The target is holo-[acyl-carrier-protein] synthase from Aquifex aeolicus: MIGVDIVKNERIKDALERFGDKFLDRIYTKRELEYCYAHCDFLPCLAARWAGKEAVLKAFYTEFKIFLRFKEIEILGNRGRPPTVVINREGVEEILKNYEVIVSLSHERDYSVAVAYIKKKS

Our starting binder is a nanobody, numbered sequentially along its chain: EVQLVESGGGLVQPGRSLTLSCAASGFEIDLYDLGWYRQAPGKQRELVAAITILSEIYADSVKGRFTISRDNAKNSIYLQMNSLRPEDTALYYCAAEDQSSGDPDYWGQGTQVTVSS

Predicted complex (target, then binder):
């Protein structure tokens, strides 16, 4: 199953102006925030991970009919390597034994895009 | 105190439309995942549609017929139900999640939708 999402980077800026830390606390884990604020231009980093979470959420629902929440999906790492997806949800352990959840992220100055791919393991 | 109040249910003929409303109080909906769920007699409650900050999700049985929307200024979400069928007959609930995981934390009392000739 494939999921795709695109996020305008400015939407992150607008959400921060309107909601401050409450926005960040609803969407991102501590590890994701620490990475984005420490290792890269934080707006595209946050936008790409948001797009990644939405892509995973849509793909996972289509495949398994399970509605994952934003902080149940962690998207870790990115520098020259594919990011790692971690799903922290009770009751999906058997799914995660049999399926791999993969994301790819990309961004430009104004937009970030994510593709999620759910693949049955060999 | 968090409350969700559904309205707009009723008895309609097949092929007609209804709009359900859910008014939220005690929190601002802007950053929350909200959704419509339904339960028909003798069946388990099922997701109909959900809305996040960026995305909308629909059950396969309602895609193309139902539209979820939000109005942050009115602190409300809506479900536009077009081309209604008898199998859409159910008690419809509004629900909200305030944790970053799991099932919805807050539920309305529900509004009945009955589609019958």
């Amino acid at each position: 199953m494939i999921g795709v999402d695109i996020v305008k980077n400015e939407r992150i800026k607008d959400a921060l102006e309107r909601f401050g830390d409450k926005f960040l606390d609803r969407i991102y884990t501590k590890r994701e925030l620490e990475y984005c604020y420490a290792h890269c231009d934080f707006l595209p980093c946050l936008a790409a991970r948001w797009a990644g979470k939405e892509a995973v959420l849509k793909a996972f629902y289509t495949e398994f009919k399970i509605f994952l929440r934003f902080k149940e999906i962690e998207i870790l790492g990115n520098r020259g390597r594919p990011p790692t997806v971690v799903i922290n949800r009770e009751g999906v352990e058997e799914i995660l034994k049999n399926y791999e959840v993969i994301v790819s992220l990309s961004h430009e100055r104004d937009y970030s895009v994510a593709v999620a791919y759910i693949k049955k393991k060999s | 105190e968090v409350q969700l109040v559904e309205s707009g249910g009723g008895l309609v003929q097949p092929g007609r439309s209804l709009t359900l409303s859910c008014a939220a109080s005690g929190f601002e909906i802007d950053l929350y995942d909200l959704g419509w769920y339904r339960q028909a007699p003798g069946k388990q409650r099922e997701l109909v549609a959900a809305i996040t900050i960026l995305s909308e999700i629909y059950a396969d049985s309602v895609k193309g017929r139902f539209t979820i929307s939000r109005d942050n200024a009115k602190n409300s979400i809506y479900l536009q139900m077009n081309s209604l069928r008898p199998e859409d007959t159910a008690l419809y609930y509004c629900a909200a999640e305030d944790q970053s995981s799991g099932d919805p934390d807050y539920w309305g009392q529900g509004t009945q939708v009955t589609v019958s000739s």

The site is mostly helical. The target offers aromatic side chains, including Phe19, Phe23, Trp50 and Phe67, among charged ones such as Arg26, Glu54, Arg69 and Lys71. All three binder loops, CDR1 to CDR3, reach it. Every structure and outcome here is a computational estimate, and none has been measured. We compare each mutant with the parent sequence, meaning the best design so far.

We begin with S55R/I57Q/E97W/D103Y. The binder's Ser55 hydrogen-bonds to target Glu54, its Ile57 rests on target Leu57, Tyr61 and Phe67, its Glu97 pairs with target Arg26, and its Asp103 is peripheral. The mutant ranks far lower. No reliable pose emerges, so we cannot say which mutation does the damage.

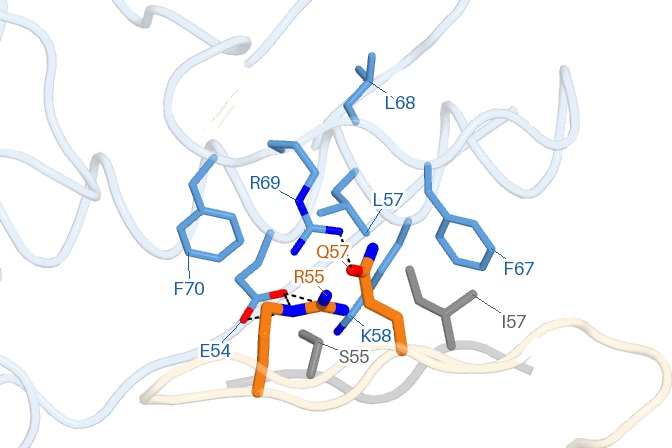
I57Q and S55R near target Glu54, Leu57 and Phe67, with old side chains gray, new ones orange and target residues blue. Here and below, any dashes link polar atoms that lie close in one sampled model; the description keeps to bonds found in a majority of the models.

Next is L31S/L54M. The first leucine lies against target Phe19, Lys22, Phe23 and Arg26, the second against target Arg11, Trp50 and Glu54. This pair comes out far behind in the prediction, with no dependable placement. Serine may be too small and polar for that aromatic patch, but its effect is not isolated.

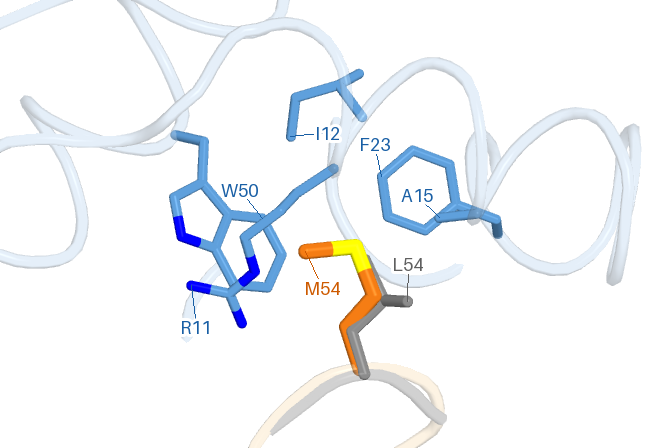
L54M near target Arg11, Ile12 and Trp50, with the old binder laid onto the new pose.

L54F changes only that second leucine, whose backbone also hydrogen-bonds to target Glu54. It ranks lower. The ring keeps target Arg11 and Trp50 and reaches Ile12, but loses Glu54, while binder Thr52 leaves target Phe70. Perhaps the extra bulk fits poorly among these neighbours.

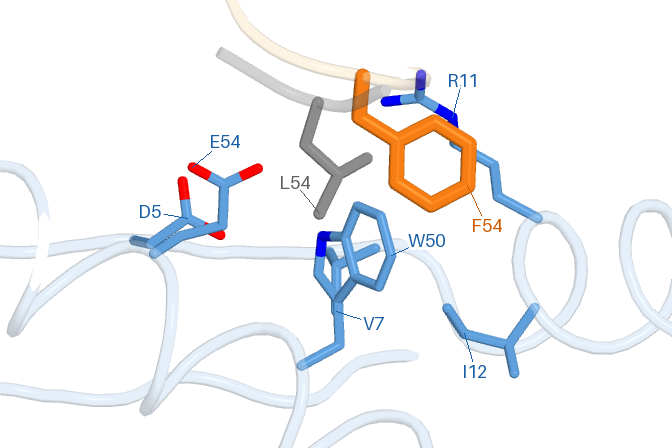
L54F among target Arg11, Ile12, Trp50 and Glu54.

Now consider T52N/L54F/I57L/E97D. Binder Thr52 bonds to target Glu54 and touches Phe67 and Phe70; the other three positions have the starting contacts we just saw. The mutant ranks higher and becomes the parent sequence. Binder Asn52 keeps the Glu54 bond and meets target Trp50, while binder Phe54 adds a backbone bond to target Arg11. The new leucine covers the same patch as the isoleucine, and binder Asp97 pairs with target Arg69 instead of Arg26. Phenylalanine's value may depend on its surroundings, though no single mutation can take the credit.

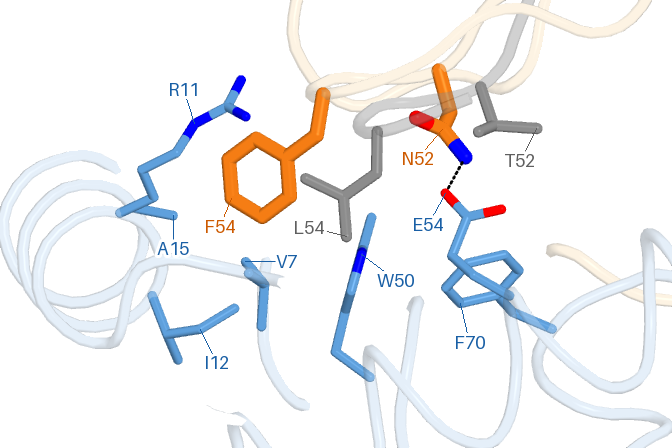
L54F and T52N beside target Arg11, Trp50 and Glu54.

In CDR3, S100D replaces a serine that hydrogen-bonds to the backbone of target Arg26 and lies against Lys71, bonding backbone to backbone. It comes out behind in the prediction. Aspartate gains a salt bridge to target Lys71 but loses both hydrogen bonds, apparently a poor trade.

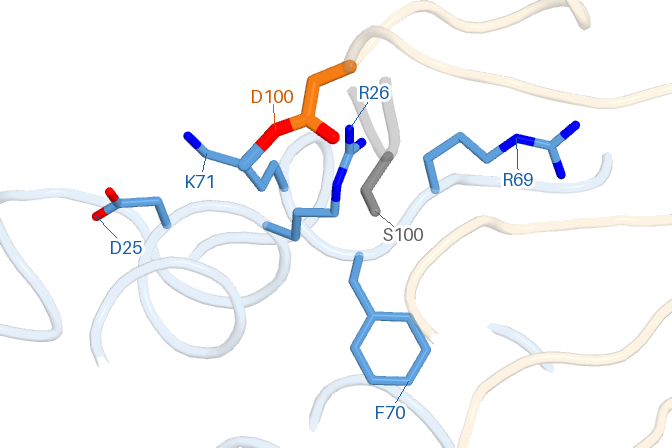
S100D near target Arg26 and Lys71.

D33T/S100D/S101V changes that serine along with two binder residues that only graze the target around Arg69. The ranking is about level, so the parent sequence stays. Threonine meets target Phe67, aspartate makes a backbone bond to target Arg69, and valine remains marginal. The accompanying mutations may offset the cost of losing serine.

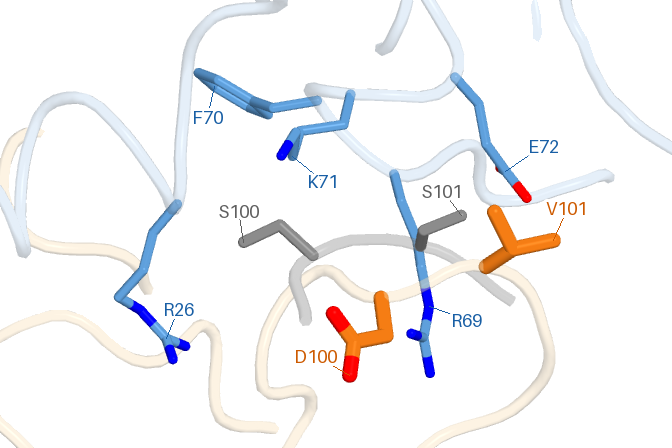
S100D and S101V near target Arg69, Lys71 and Glu72.

A50Y enlarges a CDR2 alanine that touches target Phe67. It ranks slightly higher, and we carry it forward. Tyrosine has the same partner, and its ring plausibly covers that phenylalanine more fully than a methyl group can.

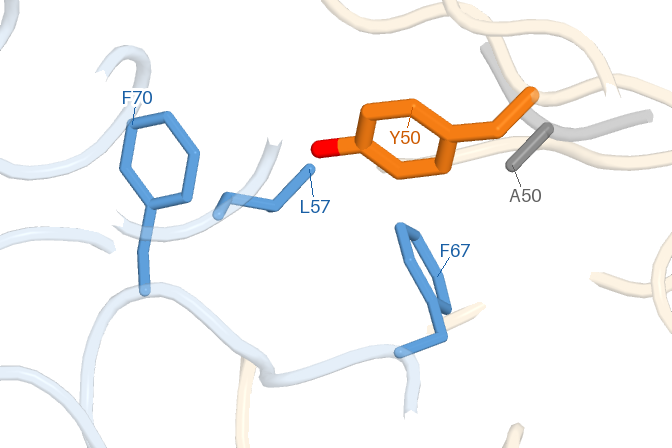
A50Y beside target Leu57, Phe67 and Phe70.

On to I53L/D98N/S101V. The isoleucine touches target Phe19 and Trp50, the aspartate has a backbone bond to target Arg26, and the serine makes little contact. The mutant edges ahead in the prediction and becomes the parent sequence. Leucine now meets target Phe23, asparagine retains the backbone bond, and valine rests on target Lys71 and Glu72. Better packing at either end could explain the small gain.

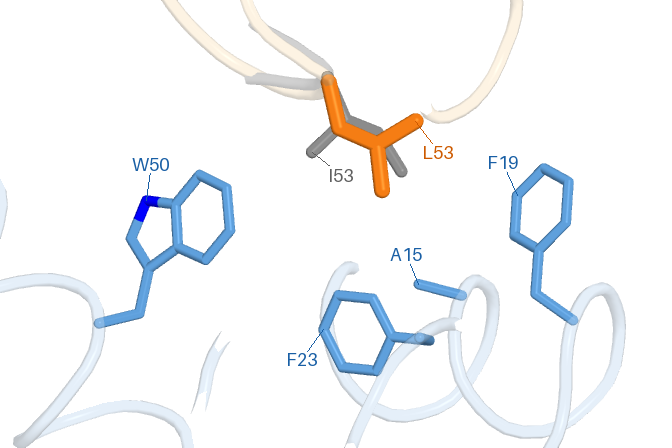
I53L among target Phe19, Phe23 and Trp50.

E28R/D105N replaces acidic residues in CDR1 and CDR3, neither in steady contact with the target. It ranks slightly higher, and both mutations are kept. The new residues make no lasting contact either, so the interface offers no explanation.

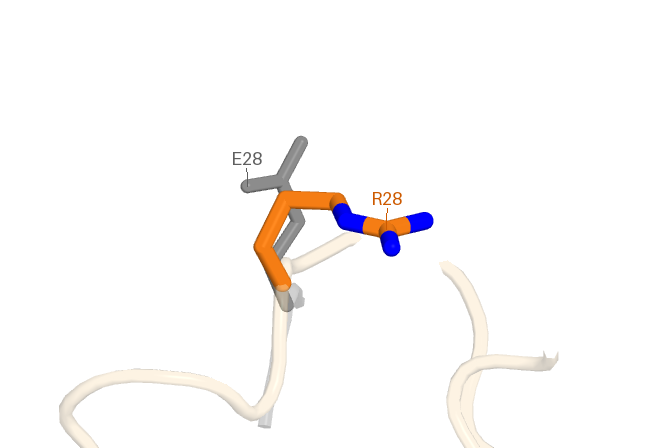
E28R, with no target residue close enough to draw.

Take Y50A/L53I/S100D/G102S. The tyrosine touches target Phe67, the leucine Phe23 and Trp50, and the serine Arg26 and Lys71, while the glycine backbone bonds to target Arg69 and Glu72. This mutant falls far behind in the prediction. Alanine still reaches Phe67 and isoleucine returns to Phe19. In CDR3, those hydrogen bonds give way to a salt bridge with target Lys71 and a contact with Arg89, suggesting that the loop sits differently.

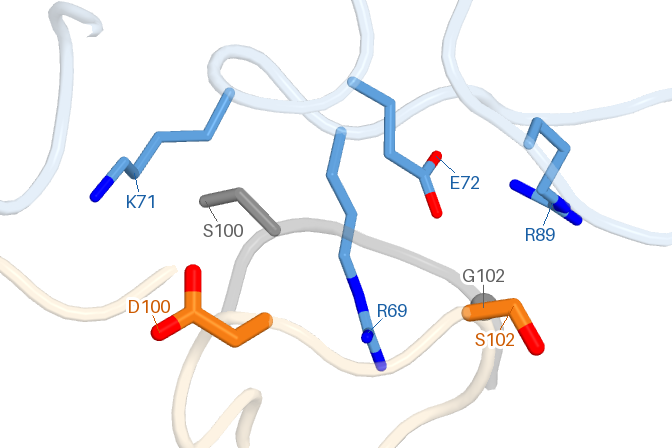
S100D and G102S near target Lys71 and Arg89, with the old binder laid onto the new pose.

What about S100D alone in this parent sequence, where the serine makes an additional hydrogen bond to target Arg26? It ranks far lower. Aspartate is left with a backbone bond to target Arg69, and binder Asp33 loses its salt bridge to that arginine. Despite the nearby positive charges, a small hydroxyl seems to fit better, probably because it can donate a hydrogen bond and a carboxylate cannot.

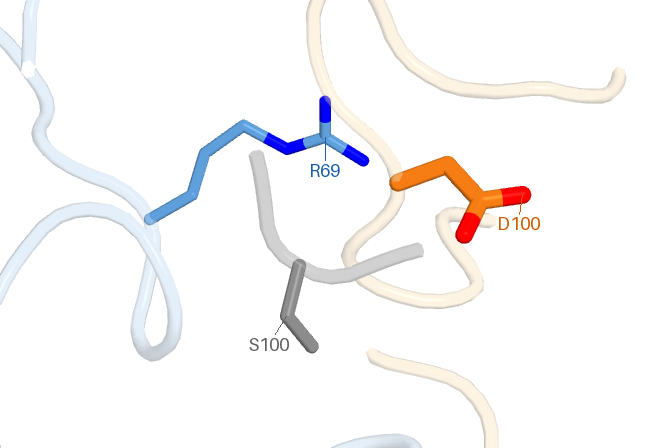
S100D beside target Arg69, with the old binder laid onto the new pose.

D33T/Y50A/S100D changes the same serine, the tyrosine on target Phe67, and an aspartate that now bridges target Arg26 and Arg69. The result ranks lower. Threonine and alanine both touch Phe67, and binder Asp100 makes a backbone bond to Arg69. The added packing apparently fails to repay the lost polar contacts.

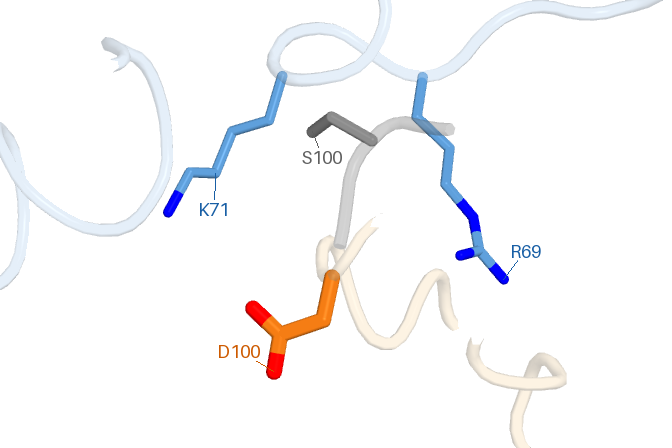
S100D near target Arg69 and Lys71, with the old binder laid onto the new pose.

Y50A/S100D replaces just the tyrosine on target Phe67 and the serine on target Arg26 and Lys71. It comes out far behind in the prediction. The new residues again meet Phe67 and Arg69, but binder Asp30 and Asp33 lose salt bridges to target Arg18 and Arg69, respectively. Comparison with the previous mutant suggests that D33T softens the loss in this setting.

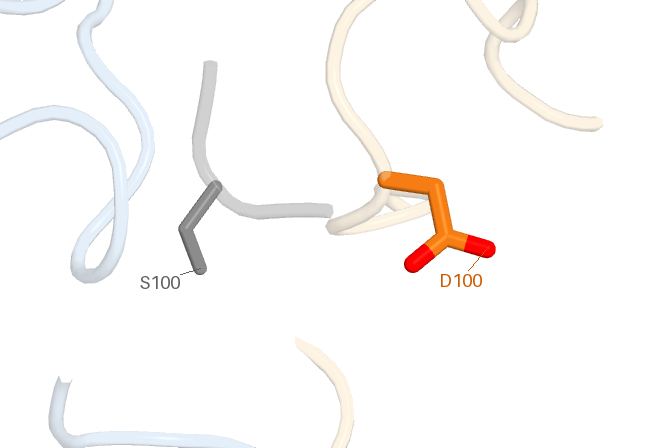
S100D, with the old binder laid onto the new pose and no target residue close enough to draw.

With L53I/D97Q/S100W, we alter the leucine on target Phe23 and Trp50, the aspartate paired with target Arg69, and the same serine. The mutant ranks far lower and cannot be placed with confidence. Removing a charge and crowding the serine's position are both plausible causes.

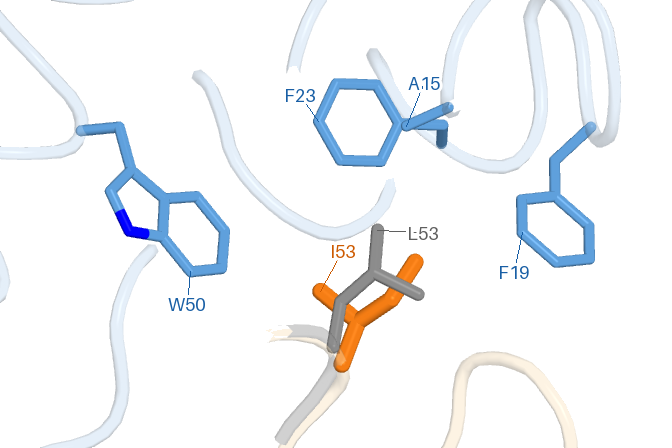
L53I near target Phe19, Phe23 and Trp50.

Q99P/S100D changes that serine and a neighbouring glutamine that only brushes target Arg26 and Lys71. The prediction puts it far behind. Proline rests on Arg26, aspartate pairs with target Lys22, and binder Val101 leaves target Lys71 and Glu72. Again, a new salt bridge seems not to compensate for a displaced loop.

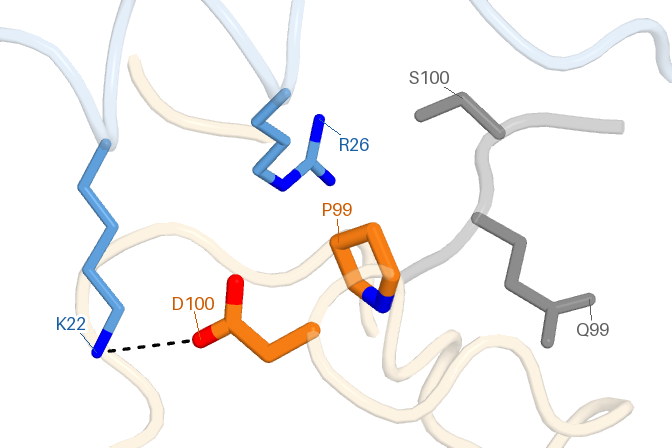
S100D and Q99P near target Lys22 and Arg26, with the old binder laid onto the new pose.

V101W/G102W replaces the valine on target Lys71 and Glu72 and the glycine bonded to target Arg69 and Glu72. It ranks far lower. The first tryptophan makes a backbone bond to Arg69; the second bonds to Glu72 and reaches target Arg89 and Glu90. However, binder Ser100 loses its backbone bond to Lys71, so the large rings may be pushing the loop out of position.

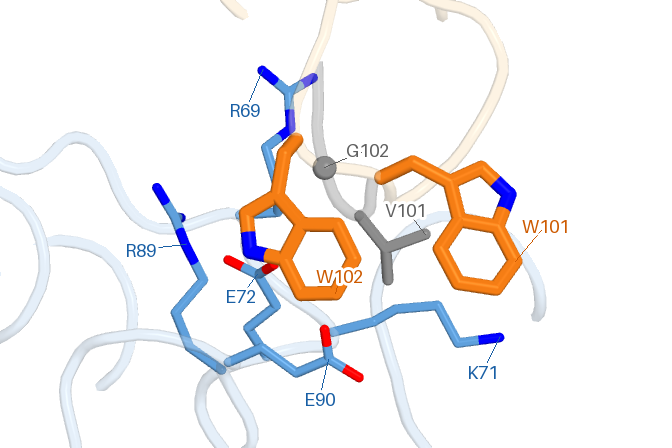
V101W and G102W near target Arg69, Glu72, Arg89 and Glu90.

D33T/Y50A/V101P/G102S changes those same two positions, plus the aspartate bridging target Arg26 and Arg69 and the tyrosine on target Phe67. It comes out behind in the prediction. Threonine and alanine touch Phe67, while proline and the new serine make backbone bonds to Arg69. Binder Ser100, though unchanged, loses its bonds to the backbones of target Arg26 and Lys71, suggesting that it depends on its neighbours.

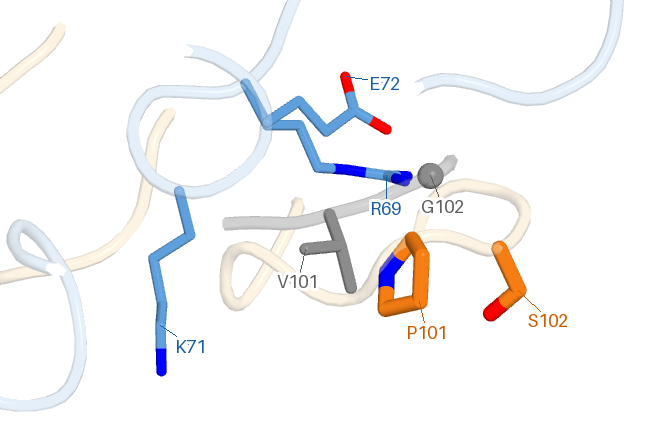
V101P and G102S beside target Arg69, Lys71 and Glu72.

The best design therefore carries E28R/A50Y/T52N/I53L/L54F/I57L/E97D/D98N/S101V/D105N. It ranks far higher than the start, with a moderately confident predicted interface. Here is its sequence: EVQLVESGGGLVQPGRSLTLSCAASGFRIDLYDLGWYRQAPGKQRELVAYINLFSELYADSVKGRFTISRDNAKNSIYLQMNSLRPEDTALYYCAADNQSVGDPNYWGQGTQVTVSS

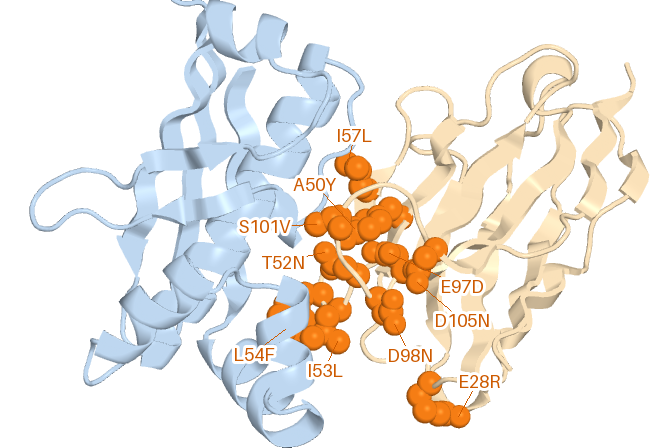
The whole final complex, target pale blue and binder pale orange, with side chains that differ from the start as orange spheres.

So what does this target want? The predictions favor hydrophobic binder side chains on its aromatic patches: Leu31 on target Phe19 and Phe23, binder Leu53 and Phe54 around target Trp50, and binder Tyr50 and Leu57 on target Phe67. The phenylalanine at binder position 54 comes out ahead only in combination. Small polar binder residues, Asn52 and Ser55, serve target Glu54, while binder aspartates 30, 33 and 97 meet the target's arginines.

In CDR3, the predictions favor a compact Ser100, Val101 and Gly102, lying against target Arg26, Arg69, Lys71 and Glu72 with the serine's hydrogen bonds intact. They argue against aspartate at binder position 100, paired tryptophans just after it, and combinations that put polar residues at binder positions 31 or 57. An added salt bridge or a larger side chain has to be weighed against the contacts it displaces.